Nanobody substitutions against a DUF7273 domain-containing protein

Target sequence, from a Caudoviricetes DUF7273 domain-containing protein: MTREEIAYELVTCAIVAGRDFGHHEYARALRTQAEACLLGEGSIDDYLDLLESAEGNLTPTGITASHR

Starting binder, a 125-residue nanobody (VHH): DVQLVESGGGLVNPGGSLRLSCAASGRGSRADNMGWFRQAPGKEREFVVAITWPGSTKDAVSLEGRFTISRDNAKNTVYLQINSLRPEDTAVYYCASRRGPDDDYLEDEDSYDYWGQGTLVTVSS

Folding the sequences together gives this model.
Amino acid sequence: MTREEIAYELVTCAIVAGRDFGHHEYARALRTQAEACLLGEGSIDDYLDLLESAEGNLTPTGITASHR
Amino acid sequence: DVQLVESGGGLVNPGGSLRLSCAASGRGSRADNMGWFRQAPGKEREFVVAITWPGSTKDAVSLEGRFTISRDNAKNTVYLQINSLRPEDTAVYYCASRRGPDDDYLEDEDSYDYWGQGTLVTVSS
């Protein structure tokens, strides 16, 4: 995945966390990480691991979860 | 799954300071809430301090603010700074992790899914 694709998915997780679960600080932290990802901070692998963690923490109903 | 490795324990003099580290690794280990617990010889394990992934902290009131938690998300590592060490702080210190985003009951050891093997802190008498 590109940084742009990862950041898009992180923002999608943030929407789910805030809208569906009411976890607004968690949602804010995901958006902050998506922005850092797009700015080129940190490694792509670390953001992929974060995305996997966020999707796992928001199961079973992640509307943006995709096949891996 | 998630693996936690504590380090930084050792022998220190009363009044000294020590920083413990807990490095988290493994699939699904990012974005977790993290806590520190300790167990002195012959005692029950007790809550020390916790930090959420977004950065909020909770500490045990009885420890009078001598224990400070911080985290470095880039390294997936949390730190425990212990100041003004006393002999009663002698214990095995355990790092623990639990899934976010739920941050209720951070002080409850039963809410944590993964545990490190512990690092011994000995404060000389």

The site was mostly helical, with an acidic patch at target D46, D49 and E52 and a largely hydrophobic one around Y26, A29, L30 and L50. In the binder's CDR1, R27 and R30 formed salt bridges with the acidic patch. In CDR2, W53 lay across the hydrophobic patch, with P54 and S56 reaching target E25. CDR3 met target H23, Y26 and N57. Numbering is sequential along each chain and follows no antibody scheme. All structures and binding outcomes here were computed, not measured.

Round 1 combined A31G in CDR1 with P101S in CDR3. Swapped into the starting design, the pair boosted predicted binding. Binder A31 had rested against target Y26, whereas G31 only grazed L50 and S53. Binder P101 had packed against target H23, Y26 and N57. Serine gave up N57 but kept the others and hydrogen-bonded to H23 through both backbone and side chain, plausibly helped by the amide hydrogen and hydroxyl that proline lacks. Elsewhere, binder R30 gained a backbone hydrogen bond to target D49, binder P54 reached target Y26, and binder D102 settled against target H23. Neither substitution could be credited alone, and both were carried forward in the incumbent, the best design so far.

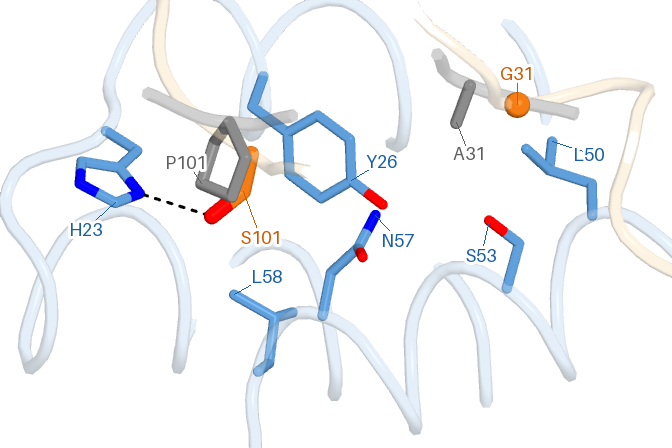
A31G and P101S near target H23, Y26, L50, S53 and N57, with old side chains gray, new ones orange and target residues blue. The close-ups each come from a single predicted structure, whose polar contacts are dashed; only those that persist from model to model count as bonds in the text.

Round 2 made R30S and D32R, both in CDR1. This variant was predicted to bind far worse than the incumbent. Binder R30 had packed against target D46 and D49, with a salt bridge to the former and a backbone hydrogen bond to the latter, while binder D32 had no stable contact. The variant could not be placed reliably on the target. Loss of the salt bridge was a plausible cause, but this round did not separate the substitutions.

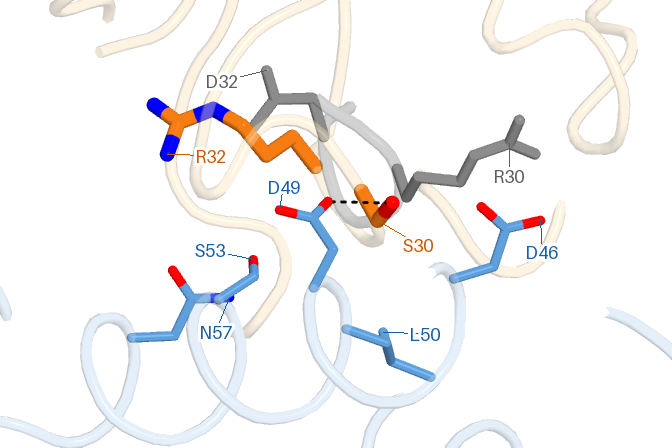
R30S and D32R, shown with target D46, D49, L50, S53 and N57.

Round 3 tested R30S alone. Predicted affinity declined steeply from the incumbent, again without a dependable pose, so this substitution was sufficient for a large loss. Serine is short and neutral, and presumably could replace neither arginine's reach along target D46 and D49 nor its complementary charge.

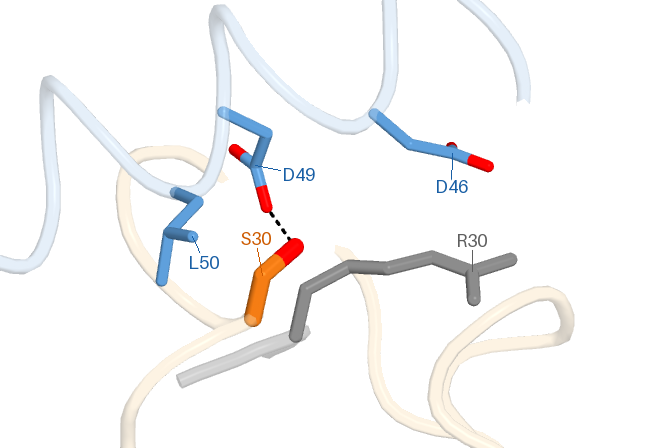
R30S beside target D46, D49 and L50.

Round 4 introduced G28M into CDR1 and gave a severely compromised predicted affinity. Binder G28 had made a backbone hydrogen bond to target D49, while methionine found no lasting contact. Binder R30 also lost its backbone bond to D49, although binder R27 now leaned on that residue. The loop may have needed glycine's small size or flexibility to present its backbone to the aspartate.

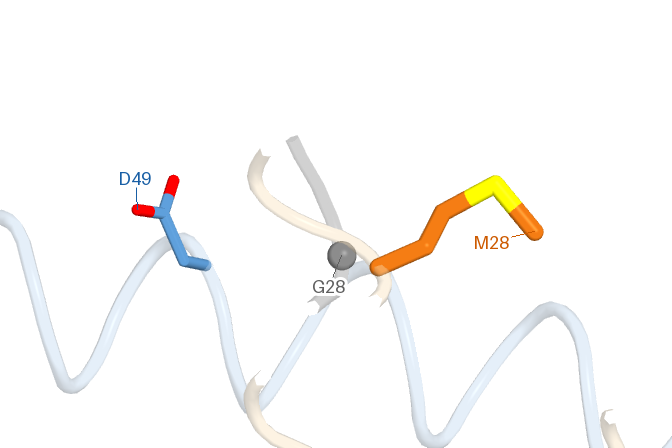
G28M beside target D49.

Round 5 paired R30S with R98Q in CDR3. Placed in the incumbent, the pair greatly impaired modelled binding. No reliable pose emerged in which to trace binder position 30 against target D46 and D49. Binder R98 had held no consistent contact. Since R30S alone had caused a large loss, all that could be said of glutamine was that it brought no rescue.

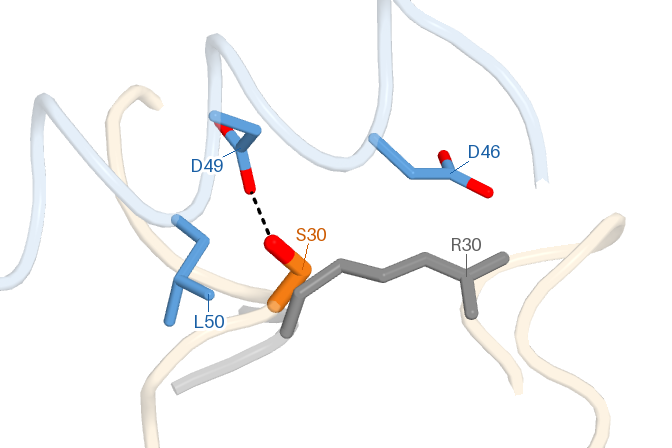
R30S with target residues D46, D49 and L50.

Round 6 made D113R in CDR3. The resulting interface was predicted to bind much worse. Neither aspartate nor arginine touched the target consistently, yet binder R30 lost its backbone hydrogen bond to target D49. The charge reversal may have acted indirectly through loop shape, but contacts at position 113 did not explain the result.

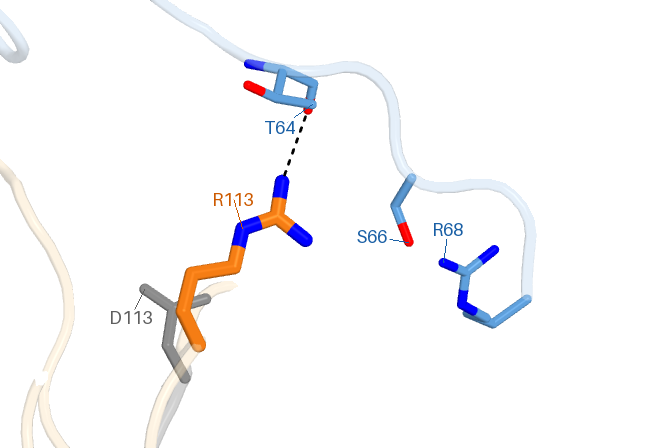
D113R, shown with target T64, S66 and R68.

Round 7 combined R27G in CDR1 with D110E in CDR3. Computed affinity fell far below the incumbent's, and the variant's placement was uncertain. Glycine removed the side chain with which binder R27 had packed against target E52 and formed a salt bridge. Binder D110 had no regular target partner, and glutamate preserved its charge. That made R27G the likelier cause, though it was not isolated.

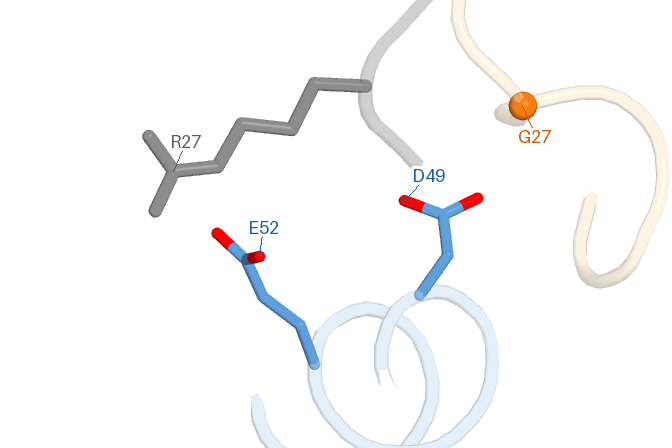
R27G near target D49 and E52, with the variant laid onto the earlier design's pose.

Round 8 put G31V into CDR1, leaving predicted affinity heavily compromised. Binder G31 had only brushed target L50 and S53, and the valine variant had no trustworthy pose. Such light contact need not mean spare room: a branched side chain may have crowded the target helix or disfavored a backbone shape open to glycine.

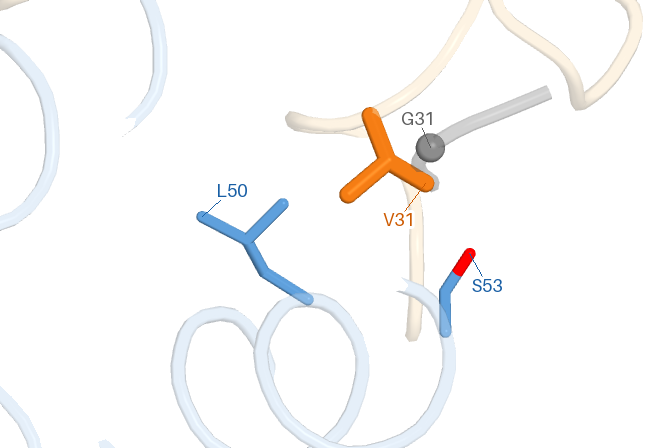
G31V beside target L50 and S53.

Round 9 swapped R99I into the incumbent's CDR3, which strongly impaired predicted binding. Binder R99 had made only glancing contact with target N57, and the isoleucine variant could not be positioned with confidence. That contact hardly accounted for so large a loss. Replacing a long, charged side chain with a branched, hydrophobic one may have disturbed the loop itself.

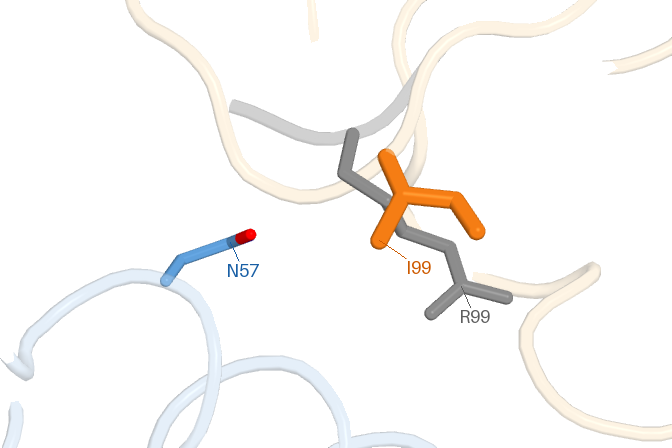
R99I near target N57, with the variant superposed on the earlier design's pose.

Round 10 tried R30G. The variant was expected to bind far worse, and its pose was unresolved. Glycine could in principle still offer a backbone hydrogen bond to target D49, but it had no side chain to pack there or pair with D46. Together with R30S, this suggested that the arginine side chain itself mattered.

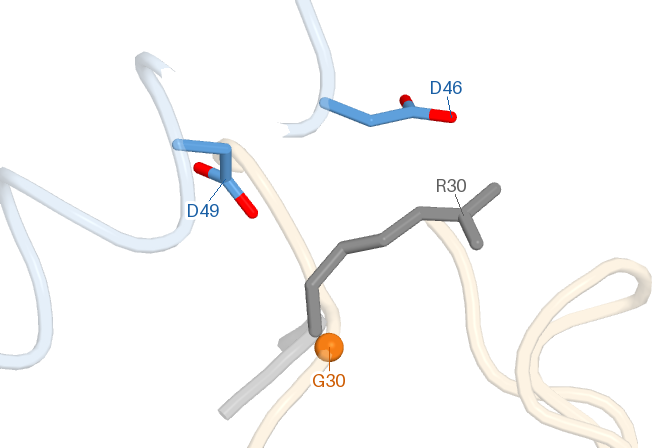
R30G near target D46 and D49, with the variant overlaid on the earlier design's pose.

Round 11 joined R30Y with S111A in CDR3. Modelled affinity showed a large decline from the incumbent. The binder adopted a different pose, in which Y30 lay against target A29 and Q33 and hydrogen-bonded to Q33, in place of arginine's contacts with D46 and D49. Binder position 111 had no stable contact before or after. The result fitted a need for positive charge at position 30 beyond mere bulk, although S111A could have contributed.

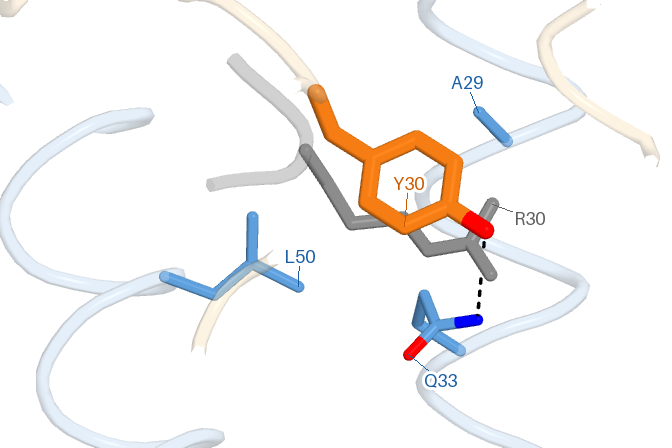
R30Y near target A29, Q33 and L50, with the old binder laid onto the new pose.

Round 12 introduced G31E, which gave a much weaker computed affinity. No dependable pose showed what became of glycine's light contact with target L50 and S53. Glutamate added bulk and negative charge to a loop facing acidic residues. Since neutral valine had also fared poorly, size or backbone freedom was a simpler explanation than charge alone.

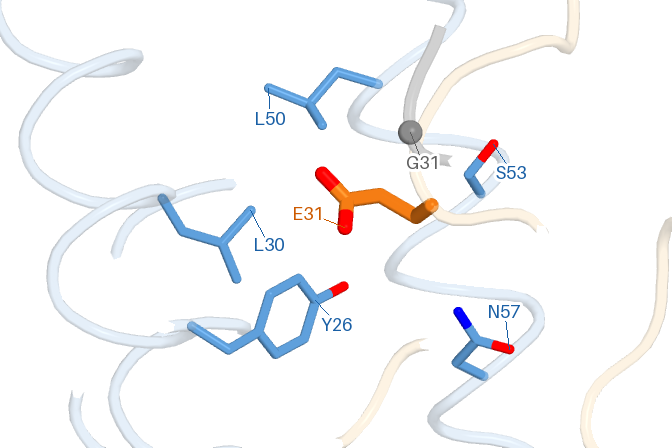
G31E, shown with target Y26, L30, L50, S53 and N57.

Round 13 placed G100K in CDR3, and the change sharply impaired predicted binding. Binder G100 had formed a backbone hydrogen bond to target N57, whereas the lysine variant had no reliable placement. As at position 28, a long side chain may have obstructed the backbone's close approach or altered its turn.

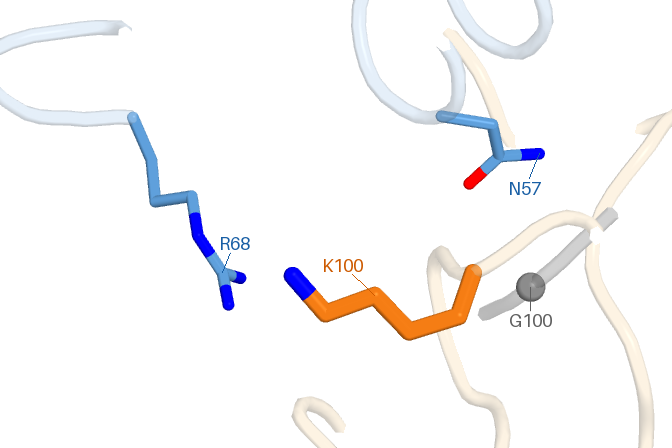
G100K with target N57 and R68.

Round 14 made R27H and G31Q in CDR1. This variant was modelled as binding far worse, with no well-defined pose. Histidine, shorter than arginine and mostly neutral, was unlikely to keep the salt bridge to target E52. Glutamine added bulk where glycine had skimmed target L50 and S53. Either substitution, or both, could have been responsible.

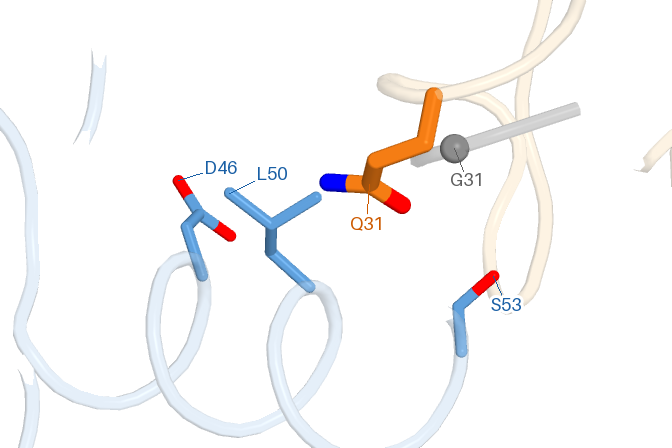
G31Q near target D46, L50 and S53.

Round 15 tested P54A in CDR2. Predicted affinity dropped far below that of the incumbent. Binder P54 had packed against target E25, Y26 and A29, and alanine retained only E25. The proline ring probably supplied a close fit to this helix, and its rigidity may also have steadied the loop beside binder W53.

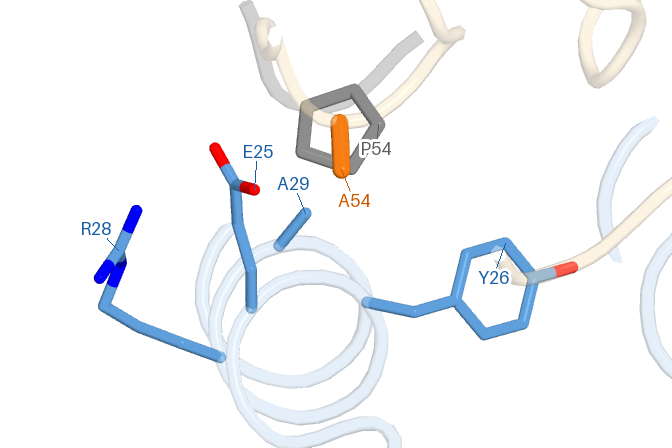
P54A beside target E25, Y26, R28 and A29.

Round 16 introduced D32R alone into CDR1, giving a greatly improved predicted affinity. Neither residue at position 32 made a stable target contact. Elsewhere, binder D102 gained a hydrogen bond to target H23, while binder R27 stopped packing against target E52 but kept its salt bridge. These shifts did not readily explain so large a gain. The charge reversal may have suited the acidic target at a distance or helped arrange the binder's loops. D32R joined the incumbent, and its benefit had evidently been masked by R30S in round 2.

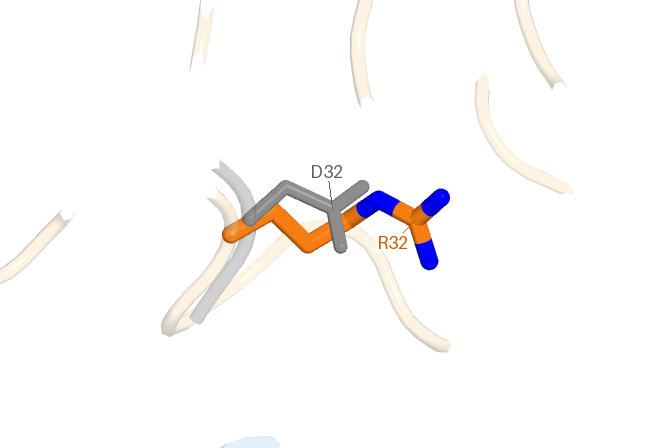
D32R, with no target residue close enough to be drawn.

Round 17 swapped R27K into the incumbent, which did not appreciably alter predicted binding. Lysine formed a salt bridge to target E52 as arginine had, suggesting that a positive charge on a long side chain was enough here. The incumbent kept R27.

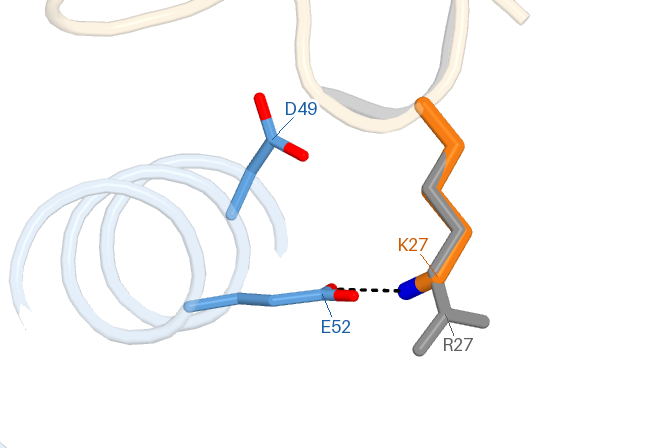
R27K beside target D49 and E52.

The best design overall came from round 16 and carried A31G, D32R and P101S: DVQLVESGGGLVNPGGSLRLSCAASGRGSRGRNMGWFRQAPGKEREFVVAITWPGSTKDAVSLEGRFTISRDNAKNTVYLQINSLRPEDTAVYYCASRRGSDDDYLEDEDSYDYWGQGTLVTVSS

It was predicted to bind far better than the starting design, and its interface was modelled with confidence.

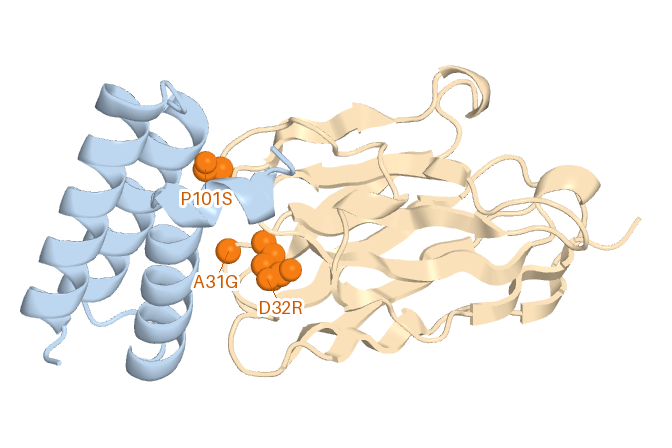
The whole final complex, with the target pale blue, the binder pale orange and side chains that differ from the start as orange spheres.

Against the target's acidic patch, the predictions favored a positively charged CDR1 whose backbone could approach closely. Binder R30 paired with target D46 and made backbone hydrogen bonds to D49 and S53, while the backbones of binder G28 and S29 also bonded to D49. Arginine or lysine at binder position 27 served target E52. Glycine was preferred at binder positions 28 and 31, and arginine over aspartate at 32 despite its lack of steady contact.

On the hydrophobic patch, the favored design placed binder W53 against target Y26, A29, L30, Q33 and L50, with the ring of P54 alongside. In CDR3, binder G100 made a backbone bond to target N57, polar S101 and D102 hydrogen-bonded to target H23, and binder Y105 rested on target H67. Binder S29, W53, D102 and Y105 were never varied, and S101 arrived only together with G31, so their individual value remained uncertain.

The predictions argued against removing the arginine at binder position 30, enlarging the glycines at 28, 31 or 100, and trimming P54 to alanine. They also disfavored R99I and D113R, so a position with little or no target contact was not necessarily free to change.